Antibody variants against a bacterial response regulatory domain

The surface covered by this antibody Fv lay on a bacterial response regulatory domain-containing protein and spanned two helices and the strand between them. The helices presented many charged and polar side chains, while the strand offered backbone groups for hydrogen bonding.

Target sequence: MPLFNVMVIDDEIDFMETIVNRLQKRNLKAVGVGSGEEALKLIDQESFDVILLDIKMPGGMDGIETLREIKRRQPLAEVILLTGHASVETSIEGMKLGAFDYLLKPMKFEEVLIKMAAAFEKKALHEGKICGAKIQELRRPGDR

Starting design: VH: QVQLQESGPGLVKPSETLSLTCTVSGFSVSDHSWHWVRQAPGKGLEWLGVIDDDGETYYNTPFTSRLTISVDTSKNQFSLKLSSVTAADTAVYYCARQVNNAFDHWGQGTLVTVSS VL: EIVLTQSPDFQSVTPKEKVTITCRASQSVGAQLHWYQQKPDQSPKLLIKHGVLLQSGIPSRFSGSGSGTDFTLTINSLEAEDAATYYCQQNGELPLTFGQGTKLEIK

Backbone model:
Amino acid sequence: MPLFNVMVIDDEIDFMETIVNRLQKRNLKAVGVGSGEEALKLIDQESFDVILLDIKMPGGMDGIETLREIKRRQPLAEVILLTGHASVETSIEGMKLGAFDYLLKPMKFEEVLIKMAAAFEKKALHEGKICGAKIQELRRPGDR
Amino acid sequence: QVQLQESGPGLVKPSETLSLTCTVSGFSVSDHSWHWVRQAPGKGLEWLGVIDDDGETYYNTPFTSRLTISVDTSKNQFSLKLSSVTAADTAVYYCARQVNNAFDHWGQGTLVTVSS
Amino acid sequence: EIVLTQSPDFQSVTPKEKVTITCRASQSVGAQLHWYQQKPDQSPKLLIKHGVLLQSGIPSRFSGSGSGTDFTLTINSLEAEDAATYYCQQNGELPLTFGQGTKLEIK
């Protein structure tokens, strides 16, 4: 069975590490990076199923630029935007560029898992693959 | 910046418990995953285990019955206890911080010798 | 458990030459492969994370490539200070594992 491969892109290292660690406890391959530039280097090396992408990243590439490049390079990767309340218009732009969905910060990990399970189901059906056991793991209740 | 410093006895008798502490400065011990890695003289690196930011621990298979990793947030420290040691446990012990799935900071290492 | 096999175990190298060290994983680790340098009597130092991302402060003569099972660390113009043992390490699944190491010496 193919593995559910995840990238988390967020310059807030503590938040990103927390998400990555919790995903790994659910036996998912998850990697975290702090910038769009780093994300694209990994995307050039390996395909990803689901990508959590912070819209607001200071410095070089912003989240919308990063989303555009992700979809150009890996059109089947499903991108879930992580956004703050002040970024509603940017979220709308991201959805027009092909993001799968978005989540408002602060968020519960269960909300992340629900969105990821839906995104993985879409990607698996698109690729003609059924990964029922991995989807059930993402929908397992409770994570403390 | 971030600094990690191992401390503890350098000599431990066989069958006793090896006990080490890693003191963290520059960051809160609660914000990251913290690892112990050892290196026997002239040998390669061996991962021992981790304590993550929510206090859960995972140990390498040979150590599951002997190893305890714990954290003391009030002292900004995390610790290793390895029970029932033998000469095979003689090694340099390192503590390390995990960031982006890699070990970006390592302590200087402390040699622990197991000998009568 | 994922076994990481490095090649070569040892290499004696002339300064300014290109050095290539490989790391092969017994199963895919995706992008979860990292490279460390350890000089004698020192702690390991992170060089490259996720196969390709050069750590801040590491000279640009170091580079990495690969994903999945086959990874390469390259030193494009070896300097005397690069004499060290190099380790790959995977974080794709528990337990975390290291390669056996590659020792570089200067001729």

Residues are numbered sequentially along each chain, with binder residues labelled heavy or light and all others belonging to the target. Structures and effects were computed from predicted interfaces, not measured. Each variant was built on the best design so far and compared with it.

1. Light G30N and light Q32V changed CDR-L1 together. The glycine had only grazed K29 and E46, while the glutamine had hydrogen bonded to the backbone of A30. Computed binding went down sharply, and the starting design was kept. The variant could not be placed reliably on the target, so its contacts were unknown. Valine's side chain cannot hydrogen bond, and replacing glycine can strain a loop, so either substitution may have contributed.

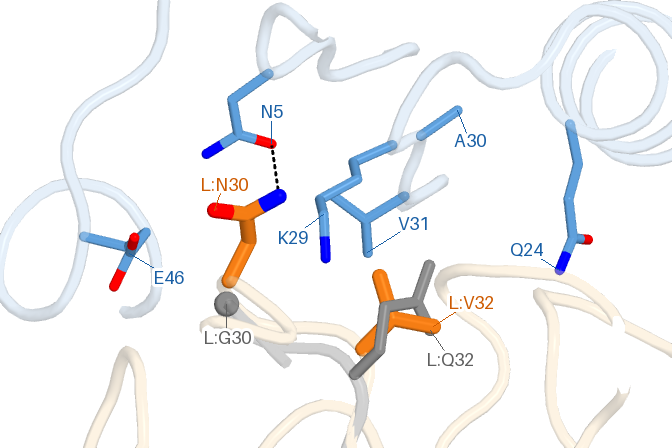
Light G30N and light Q32V are shown near K29, A30 and E46, with old side chains gray, new ones orange and target residues blue. Only one of the repeated predictions is pictured each time, with dashes for its possible hydrogen bonds; the text counts only contacts that most of the models share.

2. Heavy D31R reversed a charge in CDR-H1, where the aspartate had sat close to the likewise negative D14. Predicted binding was stronger, and the substitution was carried forward. The arginine lay against D14 and formed a salt bridge with it, and heavy H32 gained a hydrogen bond to the same residue. Turning repulsion into attraction probably explained the gain.

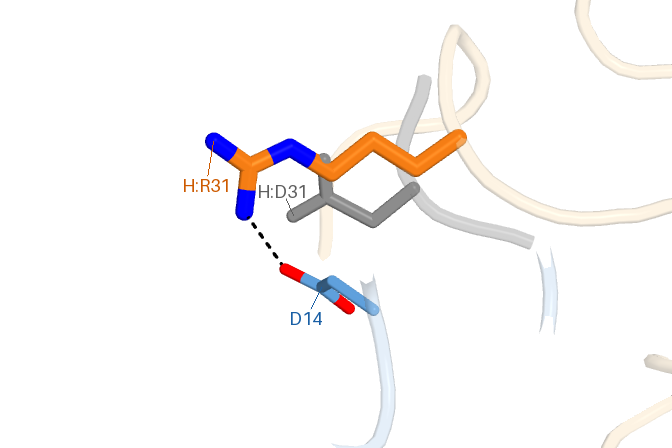
Heavy D31R is shown beside target D14.

3. Heavy N101L replaced a CDR-H3 asparagine that had hydrogen bonded to Q24. The variant ranked about the same and was set aside. Leucine rested against V20, so a new nonpolar contact may have offset the lost polar one.

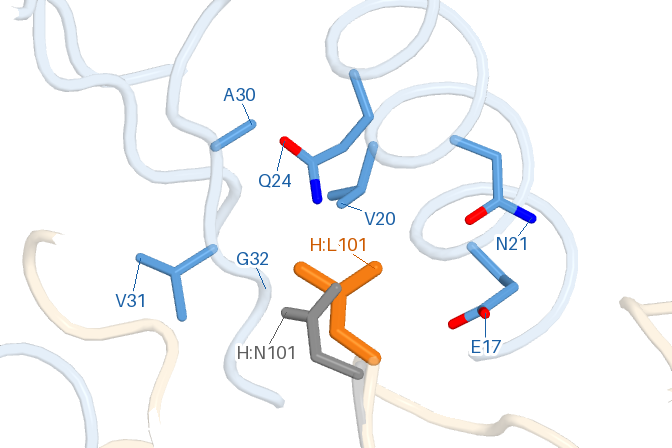
Heavy N101L is shown among target residues including V20, Q24 and A30.

4. Heavy D52S shortened a CDR-H2 side chain that had lain against K25 in a salt bridge. Computed binding hardly moved, and the aspartate stayed. Serine scarcely reached K25, but heavy H32 picked up contacts with I13 and D14, and heavy D53 gained a hydrogen bond to T18. These may have compensated, as may the other acidic residues of CDR-H2.

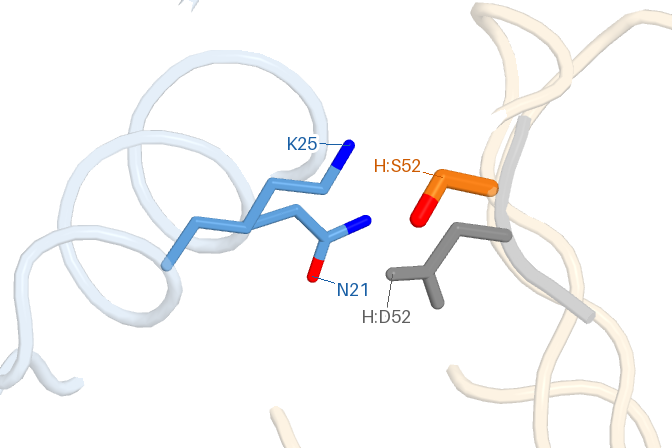
Heavy D52S is shown with target N21 and K25.

5. Light N91S altered a CDR-L3 residue that had only brushed Q24. The predicted effect was neutral, and the substitution was not retained. Serine was just as marginal to Q24, suggesting that neither side chain contributed much.

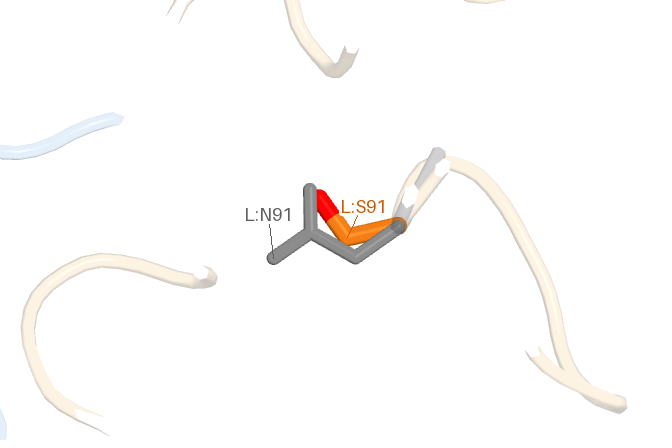
Light N91S is shown with no target residue near enough to draw.

6. Light A31I in CDR-L1 was paired with light G92Y in CDR-L3. The alanine had hydrogen bonded to E46 through its backbone, and the glycine had made no lasting contact. This variant was a better predicted binder, and both substitutions were kept. Isoleucine preserved the backbone bond and nestled among V31, L42, Q45 and E46. Tyrosine lay along K29 and hydrogen bonded to it through its own backbone. Both larger side chains plausibly buried more surface, but neither was tested alone, so the credit could not be divided.

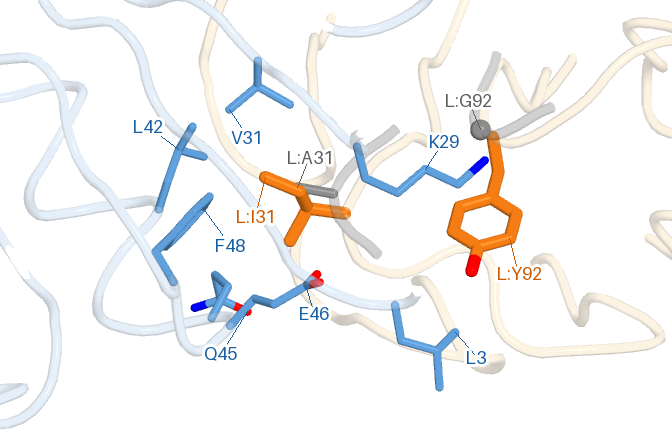
Light A31I and light G92Y are shown with target residues including K29, V31, L42, Q45 and E46.

7. Light G51I added a branched side chain at a CDR-L2 position that had no consistent contact with the target. Predicted binding was essentially unchanged, so glycine remained. Isoleucine merely skimmed Q45, probably burying too little surface to matter.

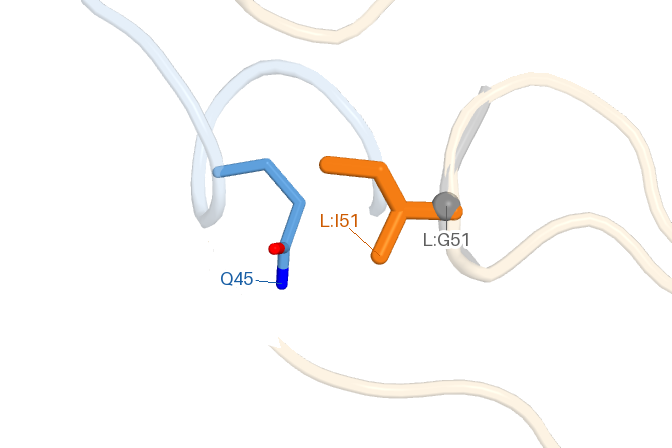
Light G51I is shown near target Q45.

8. Heavy S33D placed an acid in CDR-H1. The serine, hydrogen bonded to N21 at the start, had only slight contact with it by this stage. Computed binding went up greatly, making this the best design so far. Aspartate formed a salt bridge with K25, while heavy D52 and heavy D54 lost theirs. Heavy H32 gave up its hydrogen bond to D14 and settled against N21, and heavy N101 gained a hydrogen bond to the backbone of A30. The gain may have come from a better placed partner for the lysine, together with these wider adjustments.

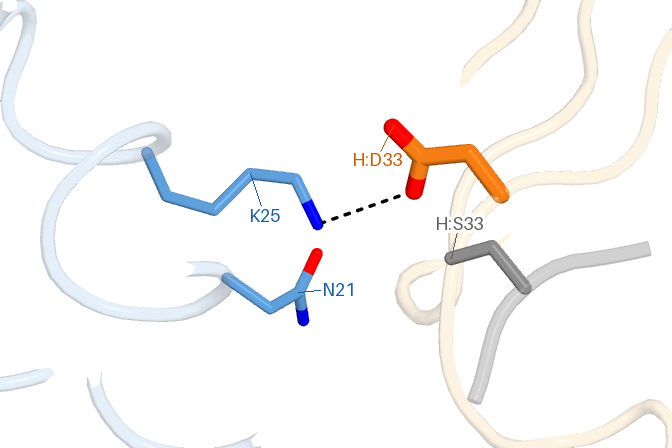
Heavy S33D is shown with target N21 and K25.

9. Heavy V99Y and heavy N101L changed CDR-H3, where valine had rested on E17 and asparagine had hydrogen bonded to the backbone of A30. The pair ranked far worse and was dropped. Tyrosine contacted I13 and E17, while leucine met Q24 and could not supply the lost bond. The K25 salt bridge moved from heavy D33 back to heavy D52 and heavy D54, and heavy H32 left N21. The bulky ring may have shifted the loops. However, the earlier neutral result for heavy N101L did not clear the leucine, because that comparison preceded this asparagine's bond to A30.

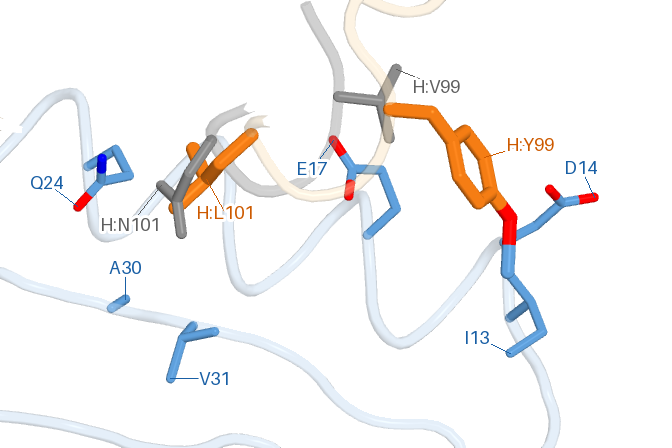
Heavy V99Y and heavy N101L are shown with target residues including I13, E17, Q24 and A30.

10. Heavy D52Y replaced an aspartate that now touched K25 without a salt bridge. Computed binding stayed about level, and the substitution was left out. Tyrosine leaned on K25 and also reached R144 at the end of the target chain. Chain ends are often mobile, which may be why the extra contact brought no evident benefit.

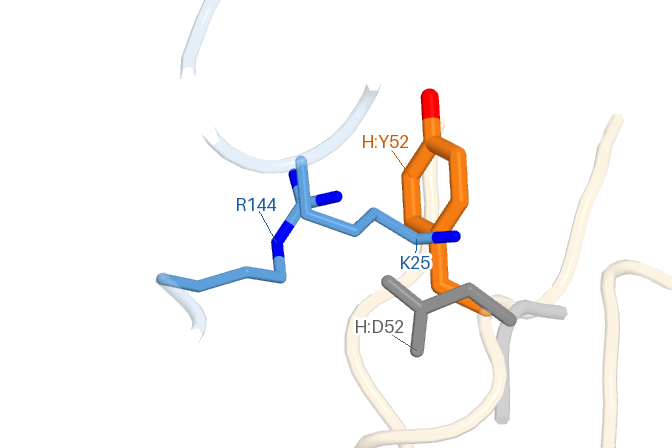
Heavy D52Y is shown with target K25 and R144.

11. Heavy N100D in CDR-H3 came with light V52A in CDR-L2. The asparagine had sat against G32 and hydrogen bonded to its backbone, and the valine had contacted K41 and Q45. Predicted binding was much weaker, and neither substitution was kept. Aspartate preserved the G32 contacts, whereas alanine lost K41 and hardly reached Q45. Light I31 and light S67 also lost their packing against Q45, although the backbone of light G66 gained a hydrogen bond to it. Looser packing on this helix, the cost of partly burying a new charge, or both could have been responsible.

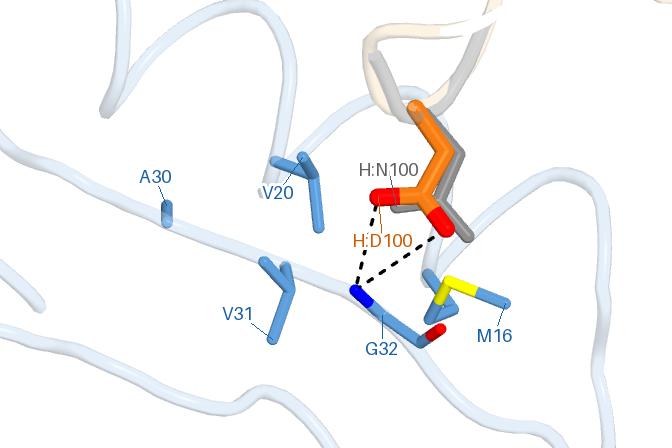
Heavy N100D is shown with target residues including V20, V31 and G32.

12. Heavy V99R introduced a positive charge where valine had rested against E17. The predicted effect was negative, so valine was retained. Arginine formed salt bridges with D14 and E17 and still lay against E17, so the contacts alone did not explain the decline. The cost of ordering and desolvating a long charged side chain may have outweighed the attraction. A preference for a compact residue would also fit the variant containing heavy V99Y.

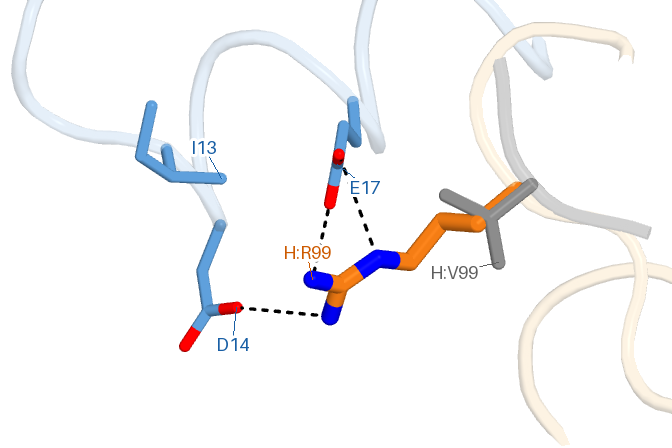
Heavy V99R is shown with target I13, D14 and E17.

13. Heavy H32Y enlarged a CDR-H1 ring that had fitted against E17 and N21. The result was a poorer predicted binder, and histidine stayed. Tyrosine made only glancing contact with E17, heavy N101 lost its bond to A30, and heavy D52 traded packing against K25 for a salt bridge. The larger ring probably fitted this helix less well and unsettled the neighbouring loops.

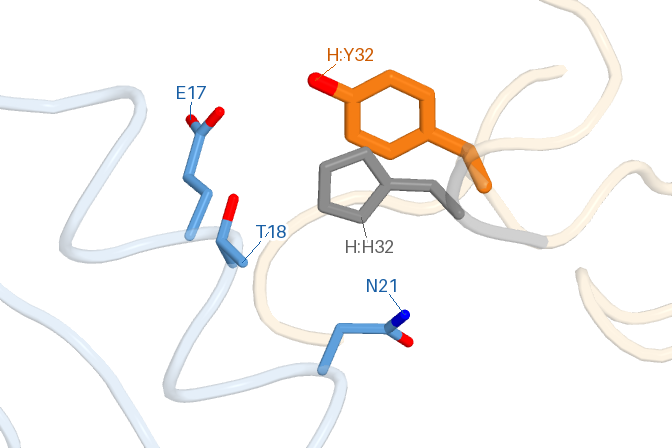
Heavy H32Y is shown with target E17, T18 and N21.

14. Heavy D52S was tested again, now in a design where the aspartate lay against K25 without a salt bridge. The ranking was about the same, and the substitution was not adopted. Serine had little contact with K25. Since aspartate, serine and tyrosine all fared similarly, this side chain appeared to matter little.

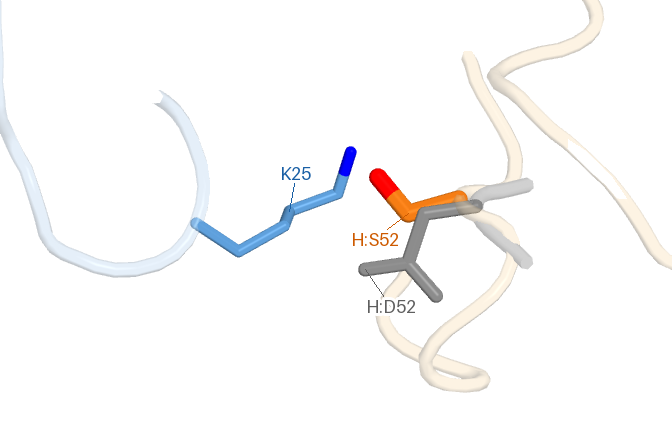
Heavy D52S is shown beside target K25.

The best design overall was variant 8, which carried heavy D31R, heavy S33D, light A31I and light G92Y. It ranked far better than the start, and its interface was predicted with confidence.

Final design: VH: QVQLQESGPGLVKPSETLSLTCTVSGFSVSRHDWHWVRQAPGKGLEWLGVIDDDGETYYNTPFTSRLTISVDTSKNQFSLKLSSVTAADTAVYYCARQVNNAFDHWGQGTLVTVSS VL: EIVLTQSPDFQSVTPKEKVTITCRASQSVGIQLHWYQQKPDQSPKLLIKHGVLLQSGIPSRFSGSGSGTDFTLTINSLEAEDAATYYCQQNYELPLTFGQGTKLEIK

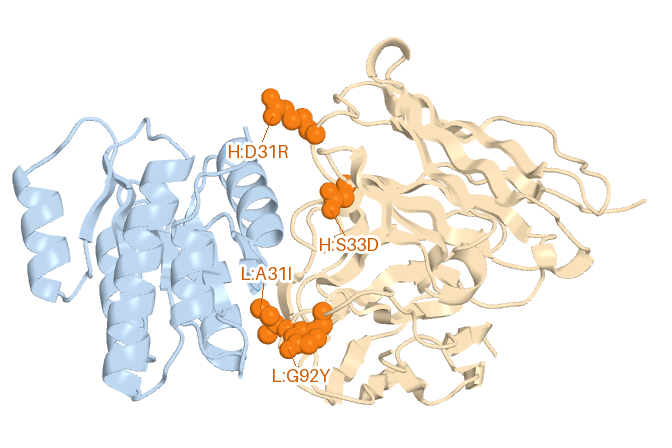
The whole final complex is shown with the target pale blue, the binder pale orange and the side chains that differ from the start as orange spheres.

On the first helix, the predictions favored well placed charges, above all an aspartate at heavy 33, which paired with K25 alongside heavy D53. They also preferred arginine to aspartate at heavy 31 near D14, although that salt bridge was not among the final contacts. Against E17, they favored the moderate sizes of heavy H32 and heavy V99. Along the strand, the preferred design used asparagines at heavy 100 and heavy 101 to bond to the backbone of G32 and A30.

On the light chain, the predictions favored nonpolar and aromatic packing. Light I31 against V31 and L42 and light Y92 against K29 were supported as a pair, while light H50 covered V31, and light V52, light L53 and light S67 covered the second helix. Substitutions at heavy 52, light 51 and light 91 made little predicted difference. The computed results argued against larger residues at heavy 32 and heavy 99, and against the paired substitutions that removed hydrogen bonds to A30 or trimmed light V52 while charging heavy 100.